# Substitutions in a nanobody against a Sphingomonas PilZ domain protein

The nanobody covered a surface formed mostly by the strands of a PilZ domain-containing protein from Sphingomonas. A methionine, a tryptophan and small residues made a hydrophobic patch, bordered by polar side chains that included several arginines.

Target sequence: MDGFSGDAKGAPNSSPSDQRAHERNPALLMAMLQLEDDDEGPQQVRIRNLSERGLMAEPGYPVSVGTVAVLDLPGVGAVQGKVAWSAEGRIGIALDDSIDPAAVQAAGDS

Starting nanobody sequence: QVQLQESGGGLVQAGGSLRLSCVASGRNISNDFMVWFRQAPGKERKFVAAILSGVTDYAESVKGRFTISRDNAKNTVHLQMNSLKPEDTAVYYCHSVDLEDLEQYWGKGTQVTVSS

Predicted starting complex, target first:
């Protein structure tokens, strides 16, 4: 469970409320990712974490630090950043400009 | 001069706990991308956990057992390691990336050894 838990835990009976944390889980947030050295081309990736200034994504292969990344995030559109670290198919991306994570979360929920 | 100094490693029995700390000097790391890596003998460095602005991610092998956290007042990042297993044995490295210019900083590592 992470920071997306502004939830409506209203079900009074047998258990939907016990699962509201699961419904808020950002595991469903997907975005299109393009990397500047793009032998792989644009690809849909899971966004594992998201903040105003960065995000973690999982392209599944190593990417050099400093590589320019463009993501098409639901709710905010195209954003650009640079790979800040890469390990085991995960990358951390430092965004060039701040974004509103709540706008992305709201769009991803719909 | 920027330095990252890890501490809190040591020898522990399987099932035990350790808490690692990484204290930074020479720069404020509160806005850095902070990552813990580990390296077992003869293996590549592997991702353990990352934190940026309070948002965290973990390698699958440690999820539910390890917790990364940040104490900005002390310019420190921690890794709480519970339910340790022999396969967690490695040198653990603290890594910092400045989001403005992508400068990277590494600590010298702290040894964690988990015996069965």
């Amino acid at each position: 469970m992470d920071g997306f838990s502004g939830d409506a835990k209203g079900a009074p009976n047998s258990s939907p409320s016990d699962q509201r944390a699961h419904e808020r889980n950002p595991a469903l947030l997907m975005a299109m990712l393009q990397l500047e050295d793009d032998d792989e081309g644009p690809q849909q990736v899971r966004i594992r974490n998201l903040s105003e200034r960065g995000l973690m994504a999982e392209p599944g292969y190593p990417v050099s630090v400093g590589t320019v990344a463009v993501l098409d995030l639901p709710g905010v559109g195209a954003v650009q950043g640079k790979v800040a670290w890469s390990a085991e198919g995960r990358i951390g991306i430092a965004l060039d400009d701040s974004i509103d994570p709540a706008a992305v979360q709201a769009a991803g929920d719909s | 001069q920027v330095q990252l100094q890890e501490s809190g490693g040591g020898l522990v029995q399987a099932g035990g706990s350790l808490r690692l700390s990484c204290v930074a000097s020479g720069r404020n790391i509160s806005n850095d991308f902070m990552v813990w890596f580990r390296q077992a003998p003869g293996k590549e460095r592997k991702f353990v956990a990352a934190i940026l602005s309070g948002v965290t991610d973990y390698a699958e092998s440690v999820k539910g057992r390890f917790t990364i956290s940040r104490d900005n007042a002390k310019n420190t990042v921690h890794l709480q390691m519970n339910s340790l297993k022999p396969e967690d044995t490695a040198v653990y490295y603290c890594h910092s990336v400045d989001l403005e210019d992508l400068e990277q900083y590494w600590g010298k590592g702290t040894q964690v050894t988990v015996s069965s």

Every structure and every effect on binding described here was computed from a model of the interface, and none was measured. Residues are numbered sequentially along each chain, without an antibody numbering scheme.

In the starting design, binder F33 in CDR1 lay against target M56, W85 and G92, and binder D57 in CDR2 formed salt bridges with target R48 and R90. CDR3 reached target A84 and A94. Each candidate was compared with the parent sequence, meaning the best design up to that point.

## Candidate 1: L52F/V55A

With L52F/V55A in CDR2, the binder was predicted to grip the target more tightly than the starting design did. Binder F52 added target R53 to the leucine's contact with target G54, while A55 retained target N49 and also reached L50. The pose shifted, and framework F47 gained a backbone hydrogen bond to target E88. Neither substitution could be credited alone, and both entered the parent sequence.

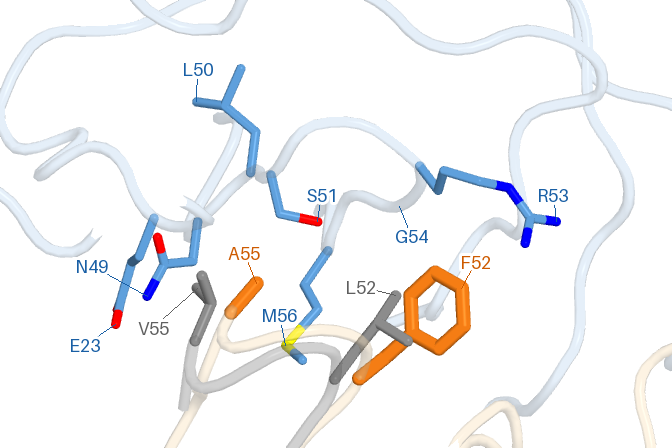
L52F/V55A, with old side chains in gray, new ones in orange, and target residues including N49, L50, R53 and G54 in blue. In every panel, a dashed line is a polar contact in that particular model; the text follows the consensus of the predictions, so the two can differ.

## Candidate 2: G54K/T56A

Weaker binding was computed for G54K/T56A in CDR2. Alanine kept the backbone hydrogen bond from binder position 56 to target N49 but lost the threonine's hydrogen bond to target E23. Binder G54 had grazed target R20 and E23, and the lysine found no lasting partner. Losing either the hydroxyl or glycine's backbone freedom may have mattered, and the pair was dropped.

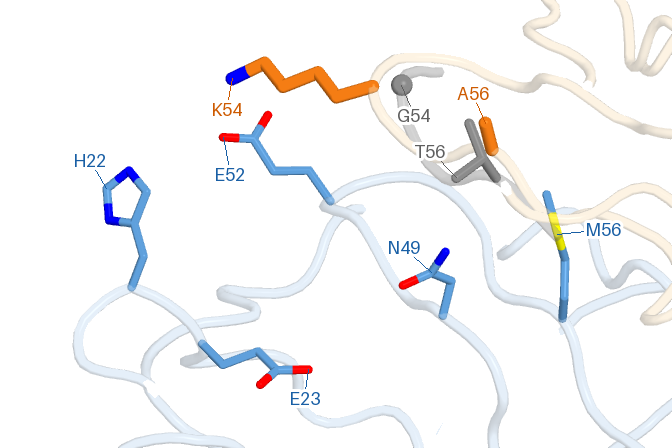
G54K/T56A beside target H22, E23 and N49.

## Candidate 3: F33P/I51T

F33P/I51T appeared to impair binding in the model and was not kept. The ring of binder F33 had rested against target A84, W85, G92, I93 and A94, whereas proline only brushed A84 and W85. In CDR2, I51T removed a marginal contact with target M56. Uncovering the hydrophobic patch seemed the likelier cause, although the substitutions were not separated.

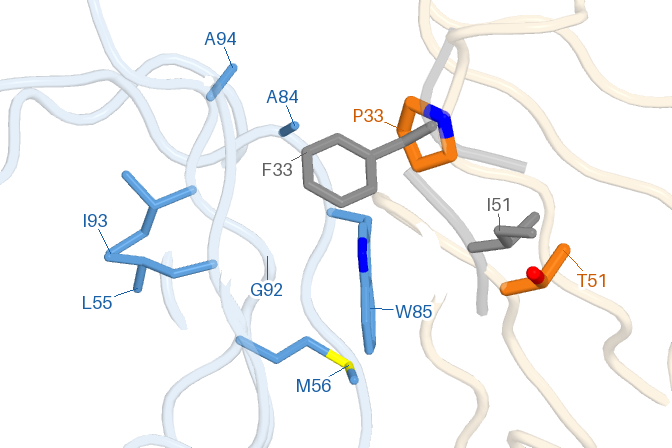
F33P/I51T with target M56, A84, W85 and G92.

## Candidate 4: S53N/A59L

Introducing S53N/A59L into CDR2 greatly decreased predicted affinity. In the parent sequence, S53 had lightly touched target H22 and S51, and binder A59 had just reached target R90. The candidate could not be placed reliably on the target and was set aside. Such faint original contacts did not explain so large a loss.

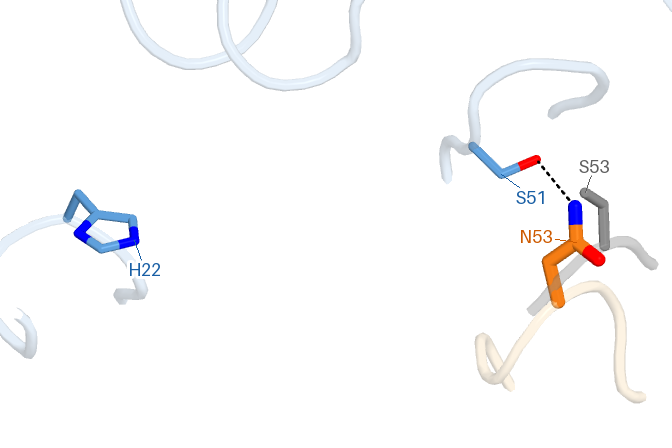
S53N near target H22 and S51.

## Candidate 5: F33P/Y58G

Once F33P/Y58G was made, the binder was expected to hold the target more loosely than the parent sequence did. Proline retained only target A84 from the patch that binder F33 had covered, and the pose moved. Binder G58 still made the tyrosine's backbone hydrogen bond to target R90, which needs no side chain. The contacts again pointed toward position 33, and neither substitution was retained.

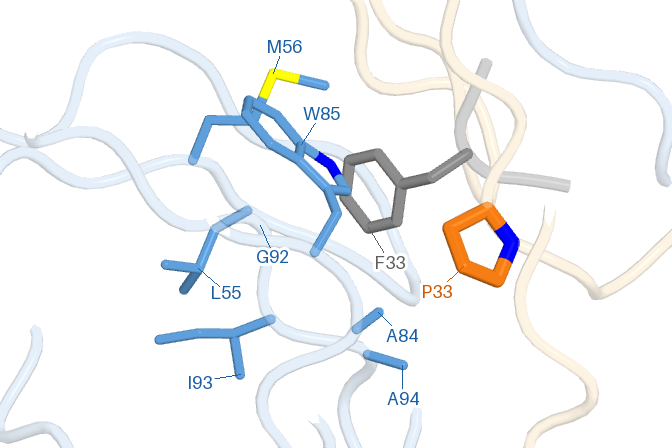
F33P facing target A84, W85, G92, I93 and A94.

## Candidate 6: G54Q/L102F

The calculation for G54Q/L102F gave weaker binding, so the parent sequence stayed. In CDR3, L102 had lain against target V65 and G66; phenylalanine moved to target K82 and A84, while binder Q104 picked up target V65. Binder Q54 only skimmed target S51. The larger side chains mostly traded contacts, which left the cause unclear.

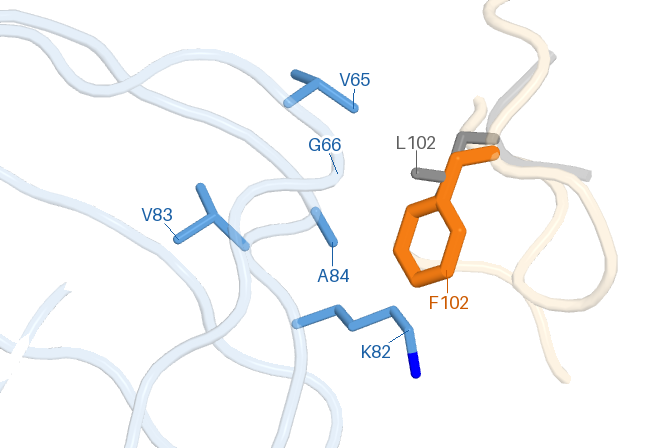
L102F among target V65, G66, K82 and A84.

## Candidate 7: G54L/A55G

G54L/A55G seemed to weaken modelled binding and was discarded. Binder A55 had fitted against target N49 and L50, but glycine made only glancing contacts, as did the leucine at binder position 54. The alanine's methyl group may have supplied useful packing, or moving the glycine along CDR2 may have changed the loop's preferred shape.

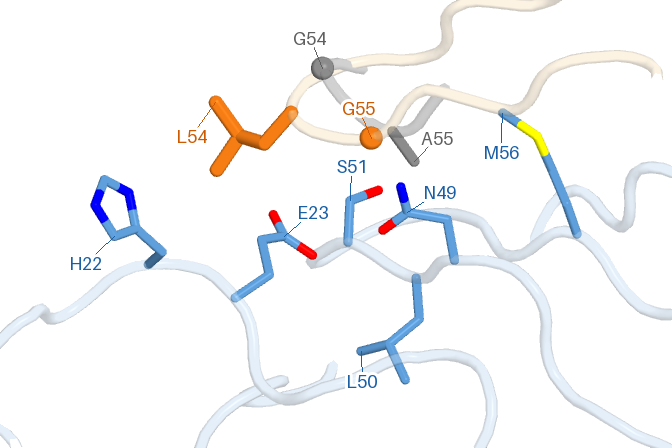
G54L/A55G beside target E23, N49, L50 and S51.

## Candidate 8: S53D

Putting S53D into CDR2 increased the binder's predicted affinity. The serine had hardly reached target H22 and S51, whereas aspartate settled against S51, as did neighbouring binder F52. In the framework, K46 took over packing against target E88 from binder F47. A closer fit probably helped, and a negative charge may have suited the vicinity of target R53, though no salt bridge to it appeared. S53D joined the parent sequence.

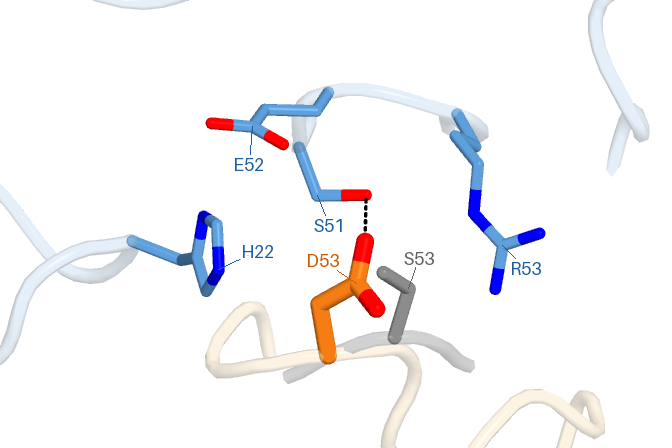
S53D with target H22, S51, E52 and R53.

## Candidate 9: A55V/L102S

With A55V/L102S in place, the predicted grip was far looser than that of the parent sequence. Binder L102 had covered target V65, K82 and A84, while the small, polar serine merely grazed target G66. Binder V55 kept the contact with target N49, but binder F52 lost target S51. Lost nonpolar packing in CDR3 was a plausible cause, although valine may have contributed. Both were rejected.

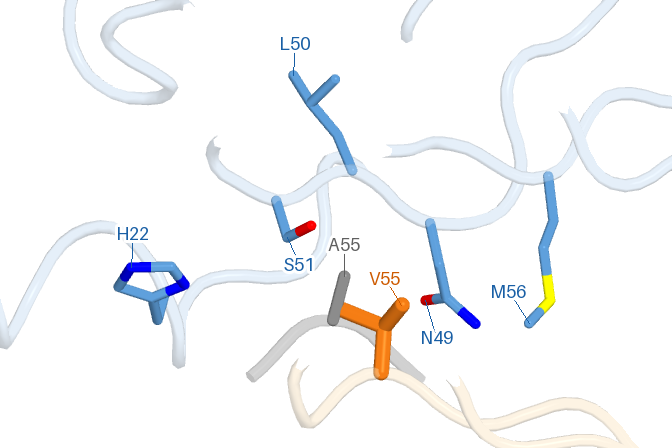
A55V next to target N49, L50 and S51.

## Candidate 10: G54I/T56S

Computed binding was weaker for G54I/T56S, which was not carried forward. Neither glycine nor isoleucine at binder position 54 held a stable target contact, and binder S56 preserved the backbone hydrogen bond to target N49. Binder F52 again lost target S51. The direct contacts explained little, though a branched residue replacing glycine might have strained CDR2.

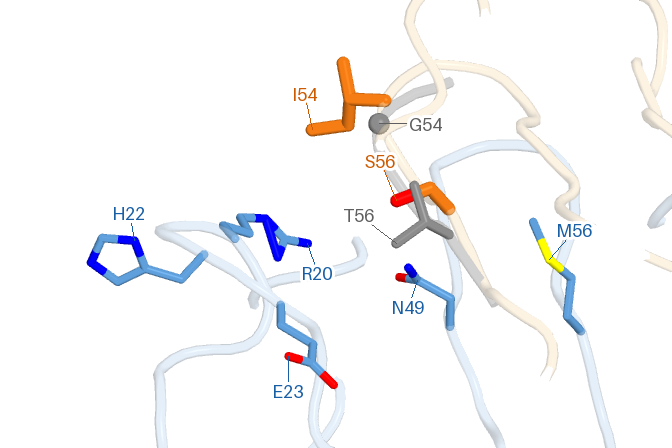
G54I/T56S near target R20, H22, E23 and N49.

## Candidate 11: D57L

D57L appeared to impair predicted binding severely and was abandoned. Binder D57 had lain against target R48 and M56 while forming salt bridges with R48 and R90. With leucine, no dependable binding arrangement emerged. Leucine is roughly similar in shape but cannot pair with arginine, which suggested that the charge was important.

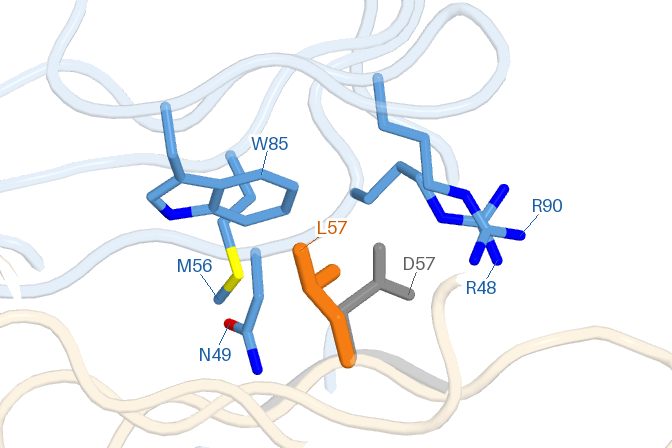
D57L laid onto the earlier design's pose, with target R48, M56 and R90.

## Candidate 12: D57G/Y58D

Introducing D57G/Y58D sharply lowered predicted affinity, and the parent sequence stood. The pair removed the carboxylate that had bridged target R48 and R90 and placed another at binder position 58, whose backbone had bonded to target R90. The resulting pose was too uncertain for contacts to be read. An acid one residue along apparently could not stand in for binder D57.

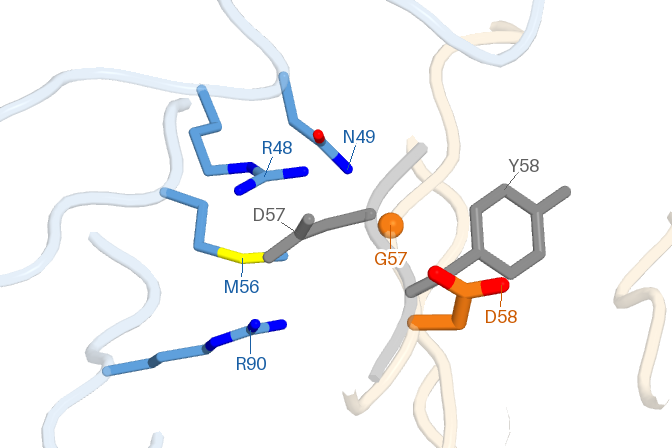
D57G/Y58D with target R48, N49, M56 and R90.

## Candidate 13: F52L/Q104D

After F52L/Q104D, the binder was predicted to grip far more tightly than the parent sequence did. Restoring leucine at binder position 52 kept target R53 and G54 but gave up S51. In CDR3, Q104 had only brushed target V65, and aspartate had no consistent partner. The pose shifted, bringing binder L99 against target R53 and taking binder F33 off target A84.

These modest changes did not account for the size of the gain. Extra negative charge may have suited the arginine-bearing surface, but neither substitution was tested alone. Both were carried forward.

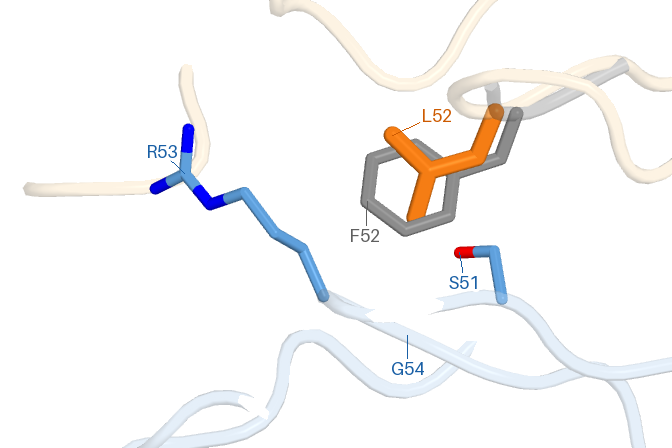
F52L against target S51, R53 and G54.

## Candidate 14: L102F

For L102F alone, the prediction was weaker binding, and leucine was retained. Phenylalanine kept the leucine's contacts with target V65, K82 and A84 and added V83 and A94, but binder L99 lost target R53. The ring may have disturbed the seating of CDR3, so that touching more of the target brought no benefit.

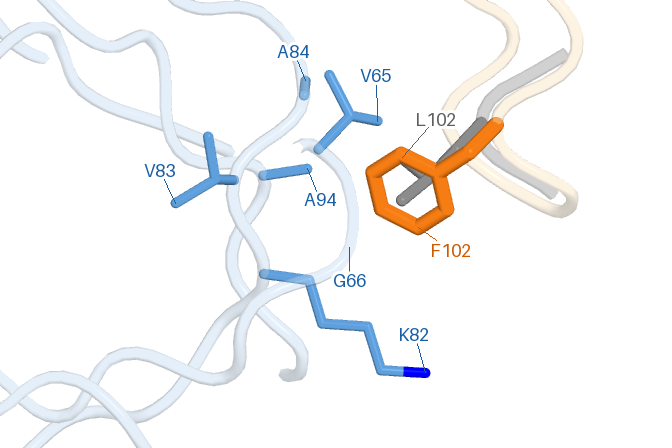
L102F with target V65, K82, V83, A84 and A94.

## Candidate 15: D57E

D57E appeared to damage modelled binding badly and was not adopted. Glutamate kept the salt bridge to target R48 but lost the one to R90, and binder F33 moved from target M56 toward N49 and L55. Because the charge was unchanged, the result suggested that aspartate's shorter reach positioned the carboxylate to serve both arginines.

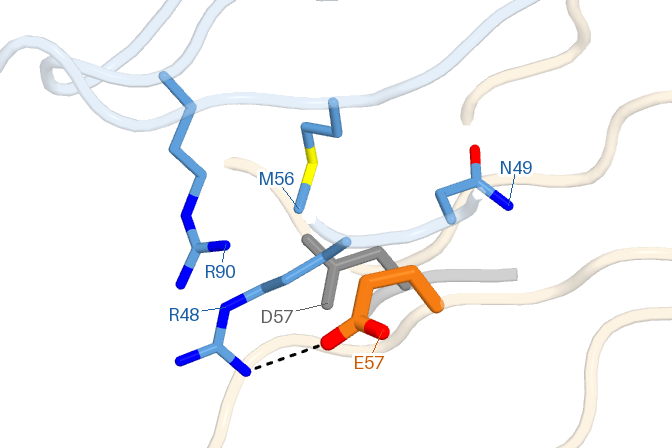
D57E beside target R48, N49, M56 and R90.

## Candidate 16: F33P/L99R

Bringing F33P/L99R into the binder greatly reduced its expected affinity. Proline touched target A84 and W85 but lost the ring's contacts with M56 and G92. Binder L99 had rested against target R53 and A94; arginine formed hydrogen bonds to the backbone of target R53 and L95, but put its positive charge near that of R53. The pose shifted and framework contacts with target E88 disappeared. Repulsion and lost aromatic packing could both have contributed, and the pair was dropped.

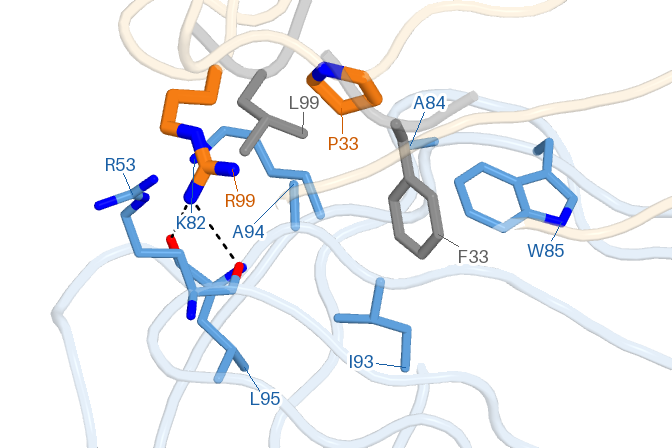
F33P/L99R with target R53, A84, W85, A94 and L95.

## Candidate 17: D53S/A55V

Once D53S/A55V restored the starting residues at these positions, the modelled grip was much looser than that of the parent sequence. Serine lost the aspartate's hydrogen bond to target S51. Valine touched only target N49, where alanine had also reached L50 and S51. The pose moved, and binder T56 lost its backbone bond to target N49. Binder D53 and A55 probably helped CDR2 sit close to this strand, and both stayed.

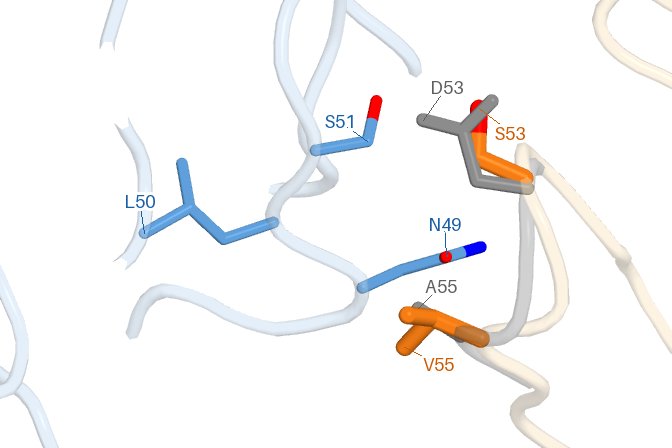
D53S/A55V, with the old binder laid onto the new pose beside target N49, L50 and S51.

## Candidate 18: D57G

Far weaker binding was computed for D57G, which was rejected. Glycine gave up the salt bridges to target R48 and R90 and only skimmed N49 and M56. As the pose shifted, binder Y58 lost its backbone bond to target R90 and binder F33 left target M56. The aspartate therefore seemed to hold neighbouring contacts in register as well.

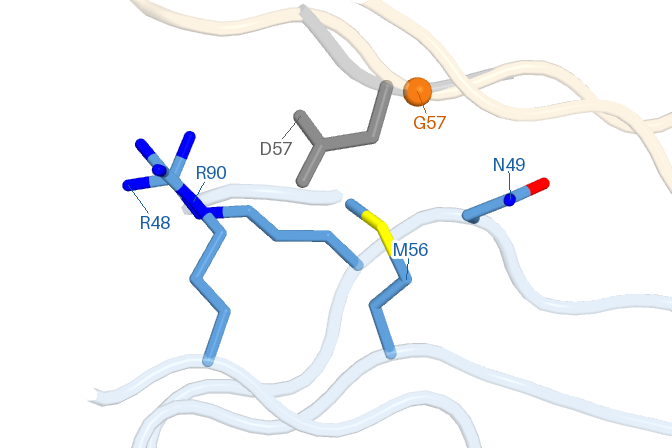
D57G near target R48, N49, M56 and R90.

## The design carrying S53D/V55A/Q104D

Candidate 13 was the best overall, with a confidently modelled interface and far better predicted binding than the starting design. Because position 52 had returned to leucine, its net substitutions were S53D/V55A/Q104D.

Final sequence: QVQLQESGGGLVQAGGSLRLSCVASGRNISNDFMVWFRQAPGKERKFVAAILDGATDYAESVKGRFTISRDNAKNTVHLQMNSLKPEDTAVYYCHSVDLEDLEDYWGKGTQVTVSS

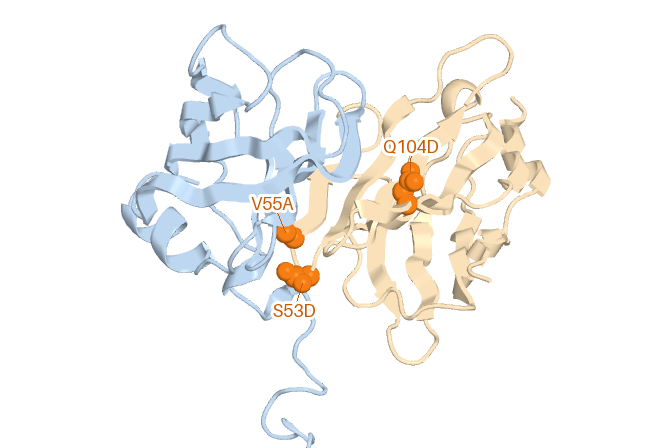
The final complex, with the target in pale blue, the binder in pale orange and the side chains of S53D/V55A/Q104D as orange spheres.

## What the predictions favored against this target

The clearest preference was for aspartate at binder position 57, paired with target R48 and R90. Leucine, glycine and even glutamate each caused a large predicted loss. Along target N49 to S51, the predictions favored a hydrogen-bonding aspartate at binder position 53 and a small alanine at 55, although alanine was never tested in isolation.

The hydrophobic patch around target W85 was best served by an aromatic ring at binder position 33. Leucines at binder positions 52, 99 and 102 supplied the surrounding packing, with leucine preferred over phenylalanine at 102. Binder D104 accompanied a large predicted gain, but shared that result with L52 and had no steady contact of its own.

The predictions argued against proline at binder position 33, arginine at 99 near target R53, serine at binder position 102, the S53N/A59L pair and larger replacements for binder G54. All of those warnings came from paired substitutions, so they were less certain than the case for keeping binder D57.